# Mutating a nanobody against OsmC

The target was osmotically inducible protein OsmC from an unclassified Chloroflexota bacterium, possibly just one domain of it. Its site lay mainly across a set of β-strands, where charged, polar and hydrophobic side chains mingled.

Target sequence: MGPVTVRWVEGTMQLASDSNGTSIVIGWSPDPEHRWAGVKASDLLLISAAACAAHDVIEILRKKREPLIKLKVICSGEQQPDPPYTFTHIHLHYMAKGAVKPRSLERAIDLSENNYCSVISTLRPGVPITSDYEIVE

Starting nanobody: QVQLQESGGGLVQPGGSLRLSCAASGFTFSDYGMRWYRQAPGEEREFVAFISSSGSDTNYADSVKGRFTISRDNGKNTLYLQMNSLKPEDTAVYFCVALSEREGFSWGQGTQVTVSS

Structure prediction before any mutation:
Amino acid sequence: MGPVTVRWVEGTMQLASDSNGTSIVIGWSPDPEHRWAGVKASDLLLISAAACAAHDVIEILRKKREPLIKLKVICSGEQQPDPPYTFTHIHLHYMAKGAVKPRSLERAIDLSENNYCSVISTLRPGVPITSDYEIVE
Amino acid sequence: QVQLQESGGGLVQPGGSLRLSCAASGFTFSDYGMRWYRQAPGEEREFVAFISSSGSDTNYADSVKGRFTISRDNGKNTLYLQMNSLKPEDTAVYFCVALSEREGFSWGQGTQVTVSS
């Protein structure tokens, strides 16, 4: 997949483009008068894991004909306190809305995290990854 | 700011029981699932139990299933862990844990549980 590009613009600002040419801003403005915020680079790792896992869960539940209305994934990482601030744990919490059977959601998560999600499977050898879920009304 | 304060730890004999409490503040407690973790000396933190925001769903580590019960009182912003049939291997510091969109994982200071004769 890729290529992707990252171009330094100025200061802490970078412009990243994916393989389709879609761009995002990375970085942080230190100027309180011109407050802009890009995406934190380390958050992109968490976003990629969460988005990859969410895609799989949505597709698996759709194939099982489960009536999923909404899905939110909260992905959080614990890091070493000193440089290089390595991720020591990543956790995904899935919040599903709909009359989804708990066992179907559990199986979808297991299949995604153990079989289909390229991001999680790539990360897992180097960082412990855990997950849980709830079905919300 | 999320604040979590555990209490109820102590020394108990094998086969005994303890009830841990966690007072939560600084966030809308009823919007979030809550967790207990524990850490024995020289070991990594270990998941113990999860309870959903409404209290309708729970999940437990295999090592504590059937012995521990997680519960919550959303009217009192309090999380509980009822620990029955305690064993020496349950000796650890127990942490109340919240996961929120804004702050990620937030940990209490922990309460010591010691199971020994």

All structures and binding changes here were computed, not measured. Numbering runs sequentially along each chain and follows no antibody scheme.

In the starting model, the nanobody's CDR1 residue Arg35 hydrogen-bonded to target His93 and formed a salt bridge with target Asp132, while framework Arg45 paired with target Glu78. In CDR2, Phe50 lay against target His93, and Ser52 and Ser53 met target Glu134. In CDR3, Leu99 covered target Ile74 and His93, Glu101 reached target Lys72 and Ile74, and Phe105 rested on target Ser76 and His91. This nanobody was the first running best, and each design mutated the running best of the moment.

## Design 1

Once p.Phe29Ser, p.Asp57Phe and p.Glu103Lys were made, the predicted interaction with the target was greatly strengthened. In CDR2, Asp57 had only grazed target Ile135, whereas Phe57 lay across target Tyr133, Glu134 and Ile135. Framework Tyr37 gained packing on target Thr130 and hydrogen bonds to Asp132 and the Ser131 backbone, although Arg45 lost its salt bridge and the CDR2 serines loosened. Nanobody positions 29 and 103 made no lasting contact. Trading an acid near target Glu134 for a ring plausibly helped, but no mutation was isolated. All three were carried forward.

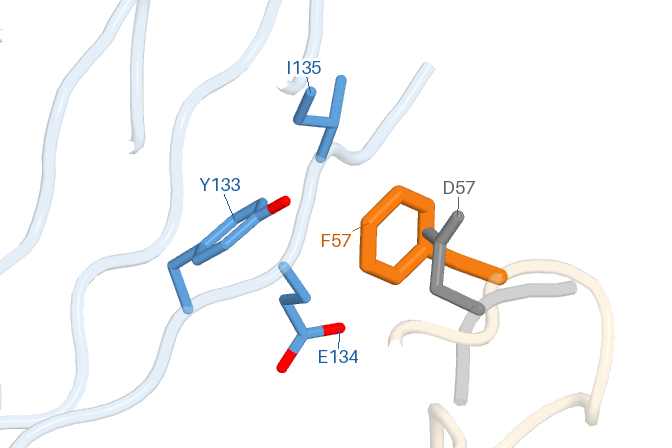
Close-up of p.Asp57Phe with the old side chain in gray, the new one in orange, and target Tyr133, Glu134 and Ile135 in blue. Throughout, dashed lines are the polar contacts of just the one model drawn; a bond that most other predictions lack is treated as absent in the text.

## Design 2

The binder with p.Gly33Pro and p.Phe57Arg was a much weaker predicted hit than the running best. Pro33 gave CDR1 new packing on target His93. Arg57 touched target Pro102 and hydrogen-bonded to Tyr133, but gave up the ring's contacts with Glu134 and Ile135. Nanobody Tyr37 also lost its hold on target residues 130–132, which may have outweighed the gains.

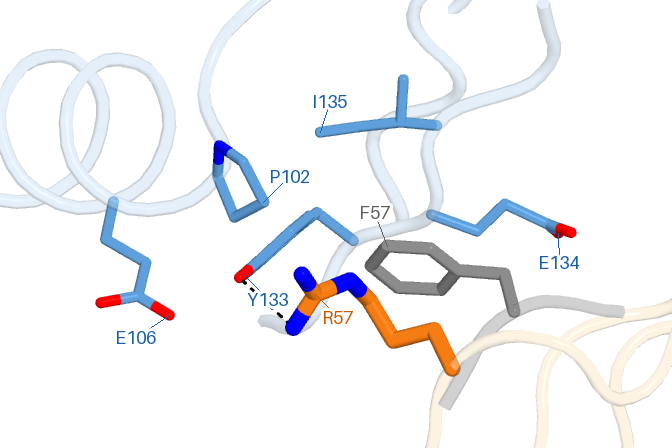
The p.Phe57Arg mutation beside target Pro102, Glu106 and Tyr133 to Ile135.

## Design 3

With p.Thr28Ile, p.Ser30Lys and p.Phe57Arg, predicted engagement with the target faded sharply. Neither CDR1 position made steady contact, before or after. Arg57 now formed a salt bridge with target Glu106, yet it again left Glu134 and Ile135, and the nanobody's Tyr37 contacts again disappeared. The repeated pattern implicated arginine at 57 and suggested that an attractive new charge pair need not pay for losses elsewhere.

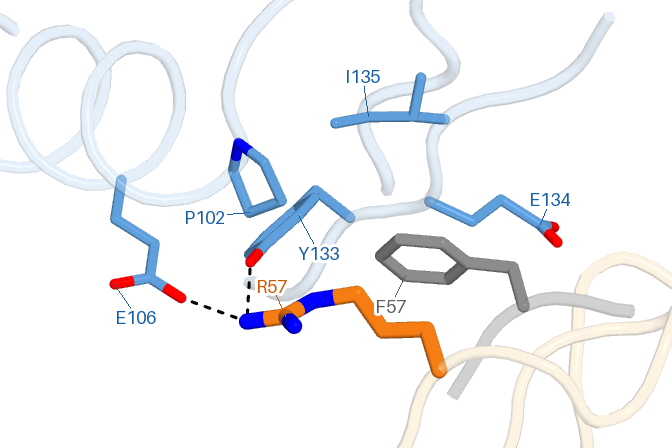
The p.Phe57Arg mutation with target Pro102, Glu106 and Tyr133 to Ile135.

## Design 4

Predicted binding by the p.Phe57Ser and p.Phe105Leu variant trailed that of the running best. The small Ser57 merely brushed target Glu134 and Ile135, and nearby nanobody Asn59 lost its hydrogen bond to target Tyr133. Leu105 still covered target His91 but lacked the backbone hydrogen bond that Phe105 had made with target Ser76. New packing by nanobody Tyr32 on target Ile74 and Met95 apparently did not compensate.

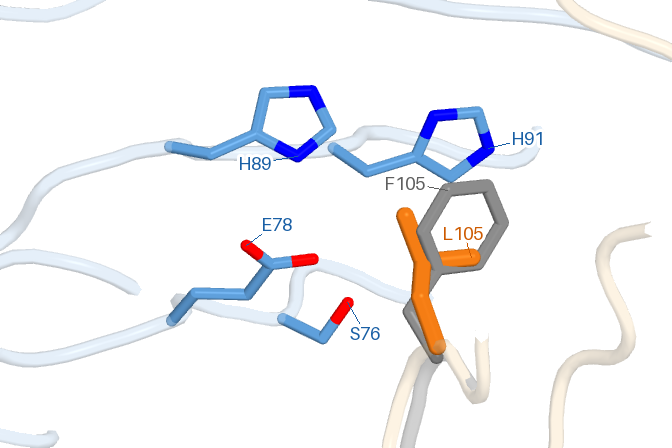
The p.Phe105Leu mutation near target Ser76, Glu78, His89 and His91.

## Design 5

Setting p.Arg35Gln, p.Phe50Tyr, p.Phe57Leu and p.Leu99Thr against the running best gave the running best a large predicted advantage. The variant could not be placed reliably, so explanations rested on the old contacts. Nanobody Arg35, Phe50 and Leu99 had all converged on target His93. Altering them together may have disrupted that cluster, and neutral glutamine could not replace the salt bridge to target Asp132.

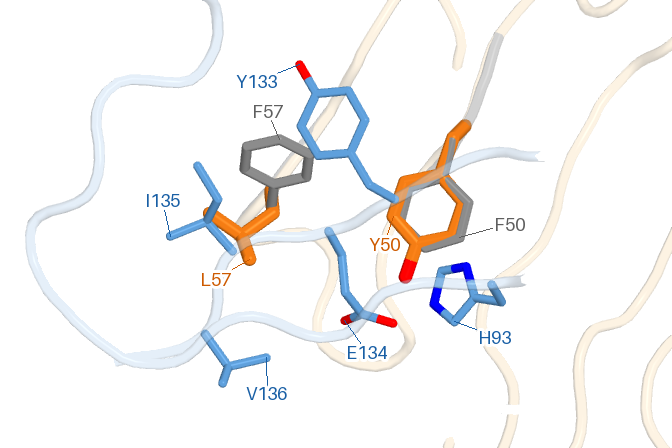
The p.Phe50Tyr and p.Phe57Leu mutations overlaid on the earlier pose, with target His93 and Tyr133 to Val136.

## Design 6

When p.Phe50Trp, p.Asn59Tyr and p.Phe105Asn were introduced, the predicted complex was far weaker, and its arrangement was uncertain. Phe50 had fitted against target His93 and Glu134, and Asn59 against target Tyr133, so larger rings may have crowded CDR2. Asparagine at 105 also offered less nonpolar surface for target His91.

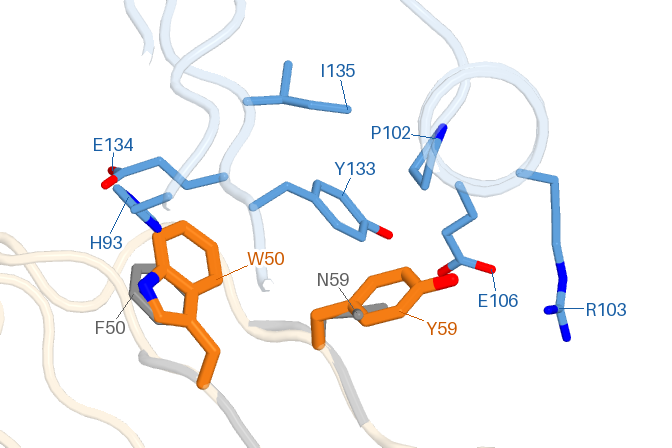
The p.Asn59Tyr and p.Phe50Trp mutations on the earlier pose, near target His93, Glu106, Tyr133 and Glu134.

## Design 7

Once p.Phe50Val, p.Ser52Val and p.Phe57Tyr were made, the predicted interaction was severely undermined, and no dependable binding mode emerged. Ser52 had only skimmed target Glu134, and tyrosine preserved a ring at 57. Short, branched Val50 was therefore a reasonable suspect, being unlikely to span target His93 and Glu134 as phenylalanine had.

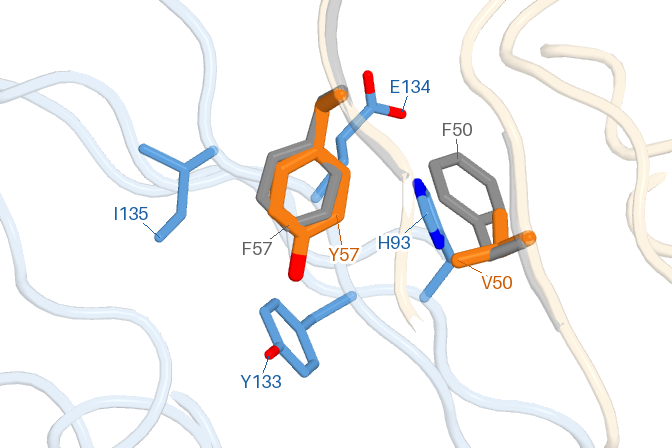
The p.Phe57Tyr and p.Phe50Val mutations on the earlier pose, with target His93 and Tyr133 to Ile135.

## Design 8

The binder with p.Ser29Phe, p.Phe57Ser, p.Ser100Asp and p.Phe105Leu was a stronger predicted hit than the running best, and replaced it. Ser57 exchanged the ring's packing for a hydrogen bond to the backbone of target Ile135, while Leu105 stayed on target His91. Nanobody Asn59 now bonded to the backbone of target Tyr133, Tyr37 added packing on target His91, and Arg45 regained target Glu78.

Design 4 had carried the same Ser57 and Leu105, so the difference lay with Phe29, Asp100 or both. Neither held a steady target contact, suggesting an indirect effect, perhaps on loop shape.

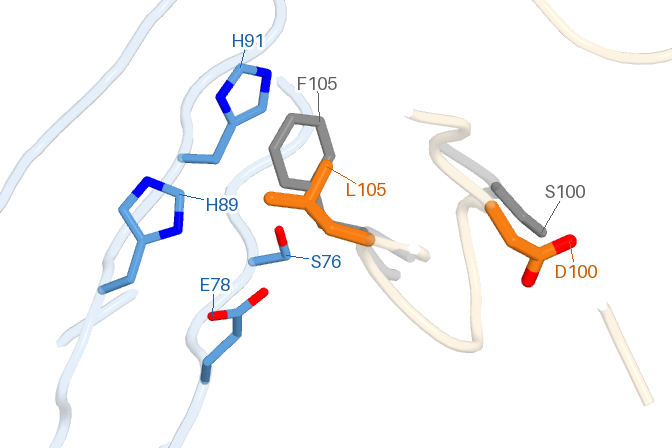
The p.Phe105Leu and p.Ser100Asp mutations, with target Ser76, Glu78, His89 and His91.

## Design 9

With p.Phe50Trp, p.Glu101Lys and p.Gly104Arg, predicted engagement fell steeply, leaving no trustworthy pose. In CDR3, Glu101 had formed a salt bridge with target Lys72, so lysine there risked repulsion. Arginine added bulk and more positive charge where Gly104 had just grazed target Ser76. Tryptophan may again have been too large beside target His93.

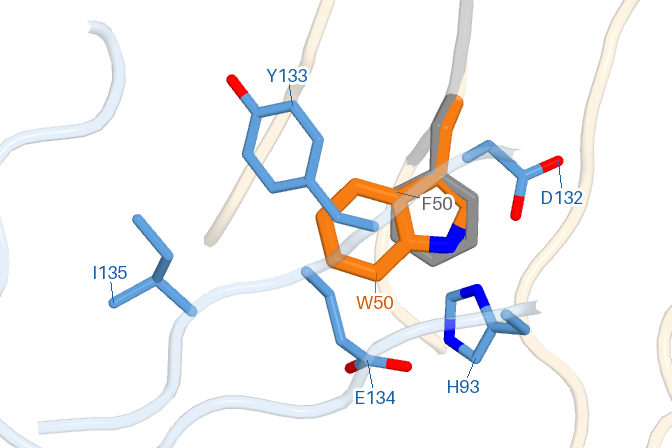
The p.Phe50Trp mutation on the earlier pose, with target His93 and Asp132 to Ile135.

## Design 10

Predicted binding by the p.Phe50Arg, p.Ser57Tyr and p.Leu105Asn variant trailed far behind that of the running best, and its placement was unresolved. Arg50 might have seemed a match for the target's acidic Asp132 and Glu134, but it removed the ring from target His93 and added charge near nanobody Arg35. Tyr57 replaced the serine bonded to target Ile135, and Asn105 made the partner of target His91 polar. Any of these could have contributed.

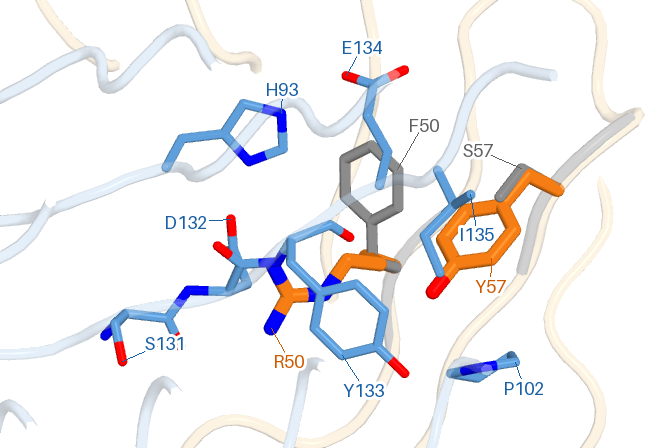
The p.Phe50Arg and p.Ser57Tyr mutations on the earlier pose, near target His93 and Ser131 to Ile135.

## Design 11

Comparing p.Arg35His, p.Phe50Arg, p.Asn59Ile and p.Leu105Tyr with the running best gave a wide predicted advantage to the running best. No convincing complex was modelled. Histidine, shorter and usually neutral, was a poor substitute for Arg35 opposite target Asp132, and isoleucine's side chain could not hydrogen-bond to target Tyr133. The ring at 50 was gone too, so the effect of Tyr105 near target His91 remained unknown.

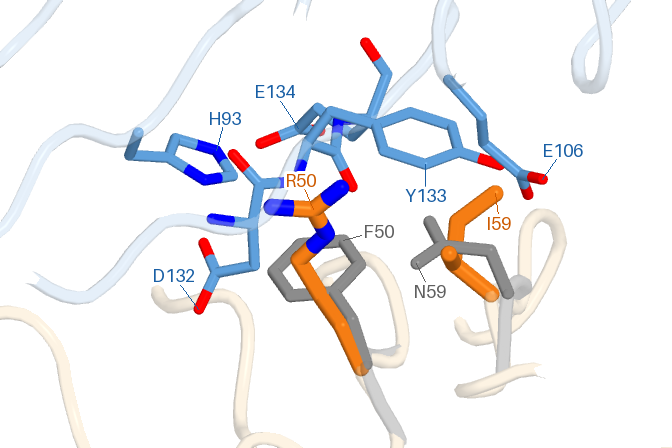
The p.Phe50Arg and p.Asn59Ile mutations on the earlier pose, with target His93, Glu106 and Asp132 to Glu134.

## Design 12

When p.Phe29Ser and p.Arg102Lys were introduced, the predicted complex was tighter, and this design became the running best. Neither position touched the target consistently, before or after. However, nanobody Tyr32 gained a hydrogen bond to target Lys72 and packing on Ile74 and Met95. Meanwhile Ser57 lost its bond to target Ile135, and framework Arg45 and Lys65 lost salt bridges to target Glu78 and Glu106. CDR1 may have settled differently, though the contacts did not reveal which mutation mattered.

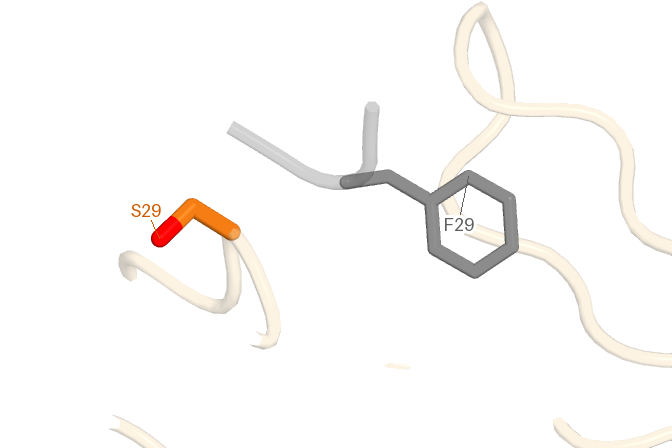
The p.Phe29Ser mutation, with no target residue near enough to be drawn.

## Design 13

Once p.Phe50Ile, p.Ser52Asp and p.Ser57Pro were made, the predicted interaction was badly undermined. Ile50 contacted target Asp132 and Glu134 but no longer His93. Asp52 placed an acid near target Glu134, and Pro57 lost even serine's light contact. Nanobody Asn59 found other hydrogen bonds, but Tyr37 left target His91 and Leu105 lost a backbone bond to target Ser76. These distant losses suggested that the whole nanobody had shifted.

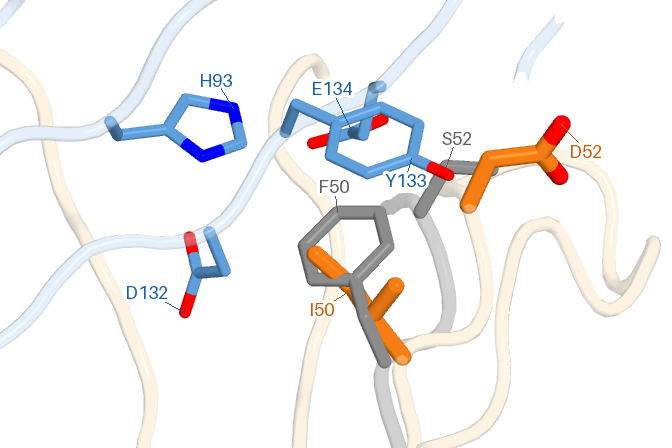
The p.Phe50Ile and p.Ser52Asp mutations with target His93 and Asp132 to Glu134.

## Design 14

The binder with p.Tyr32Asn, p.Phe50His, p.Asn59Gln and p.Gly104Thr was a far weaker predicted hit than the running best, with no well-defined pose. Asn32 lacked the ring that had covered target Ile74 and Met95. His50 was aromatic but smaller and more polar than phenylalanine. The longer Gln59 may have misaligned the bond to target Tyr133, and Thr104 may have restricted CDR3 near target Ser76.

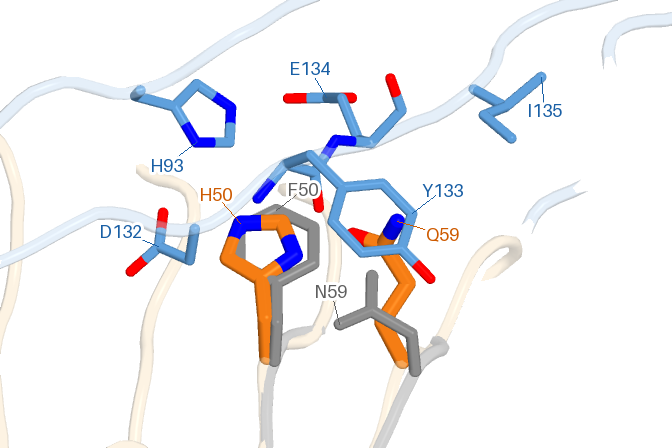
The p.Asn59Gln and p.Phe50His mutations on the earlier pose, with target His93 and Asp132 to Ile135.

## Design 15

With p.Phe50Leu and p.Leu99Met, predicted engagement faded markedly. Met99 preserved leucine's packing on target Ile74 and His93, whereas Leu50 left target His93 and Glu134 for Asp132. As in design 13, nanobody Tyr37 lost target His91 and Leu105 lost its bond to target Ser76. Although position 50 was not isolated, this suggested that hydrophobicity alone could not replace its flat ring.

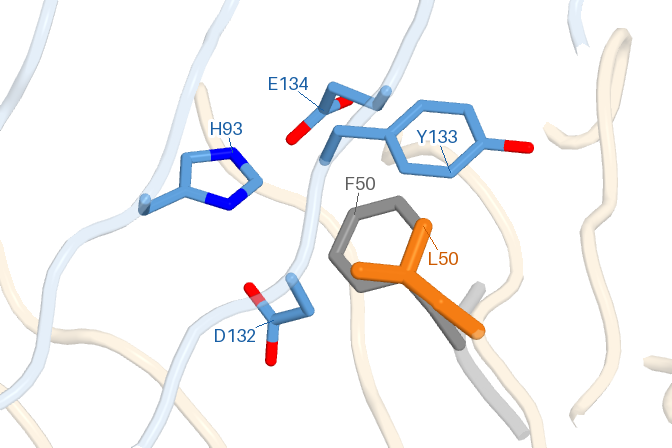
The p.Phe50Leu mutation with target His93 and Asp132 to Glu134.

## Design 16

Predicted binding by the p.Tyr32Phe, p.Arg35Asp and p.Leu105Gly variant fell far short of that of the running best, and its orientation was undetermined. Phe32 lacked tyrosine's hydroxyl, the likely partner of target Lys72. Asp35 put a negative charge opposite target Asp132, and Gly105 left no side chain to cover target His91. The charge reversal looked harshest, but the effects were inseparable.

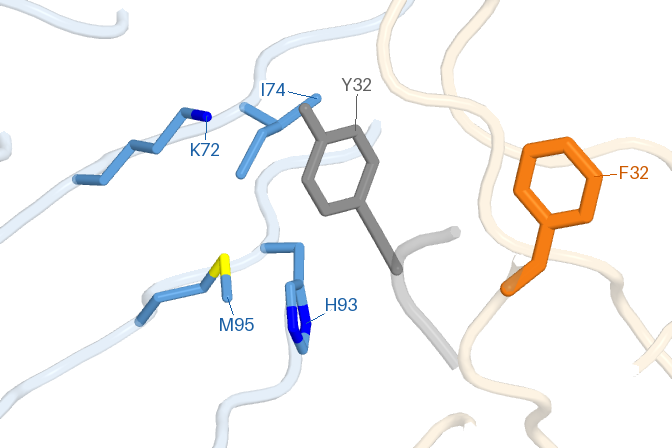
The p.Tyr32Phe mutation on the earlier pose, with target Lys72, Ile74, His93 and Met95.

## The overall best design

Design 12 was the overall best, with a confidently modelled interface and far better predicted binding than the start. It carried p.Phe29Ser, p.Asp57Ser, p.Ser100Asp, p.Arg102Lys, p.Glu103Lys and p.Phe105Leu.

Final nanobody: QVQLQESGGGLVQPGGSLRLSCAASGFTSSDYGMRWYRQAPGEEREFVAFISSSGSSTNYADSVKGRFTISRDNGKNTLYLQMNSLKPEDTAVYFCVALDEKKGLSWGQGTQVTVSS

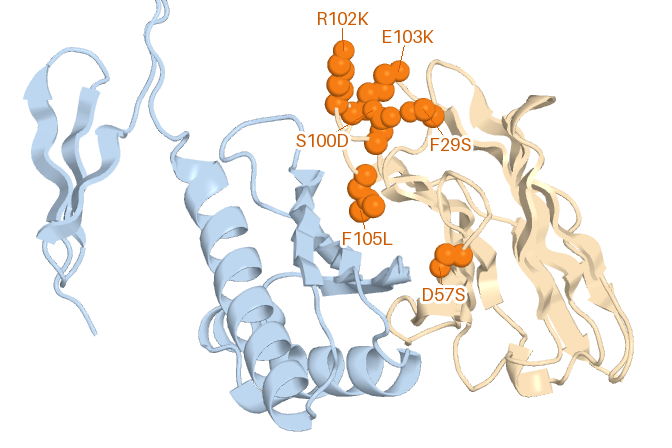
The final complex, with the target in pale blue, the nanobody in pale orange and side chains differing from the start as orange spheres.

## What the target wanted

The predictions favored a nanobody that surrounded target His93 with Phe50, Leu99 and Arg35, the last also pairing with target Asp132. Around that core, they favored Tyr32 over target Lys72, Ile74 and Met95, hydrogen bonds from Tyr37 and Asn59 to the target's 131–133 strand, and leucine or phenylalanine at 105 against target His91. The framework added Phe47 on target Asp132, Trp107 on target Glu78 and His89, and a salt bridge from Asp62 to target Arg103, despite like charges nearby.

Position 57 accepted phenylalanine or serine depending on context, and mutations outside the contact surface also mattered. The predictions disfavored arginine at 57, losing the positive charge at 35, and very small or polar residues at 105. Above all, they favored keeping Phe50: every design that replaced it fared far worse, although none changed it alone.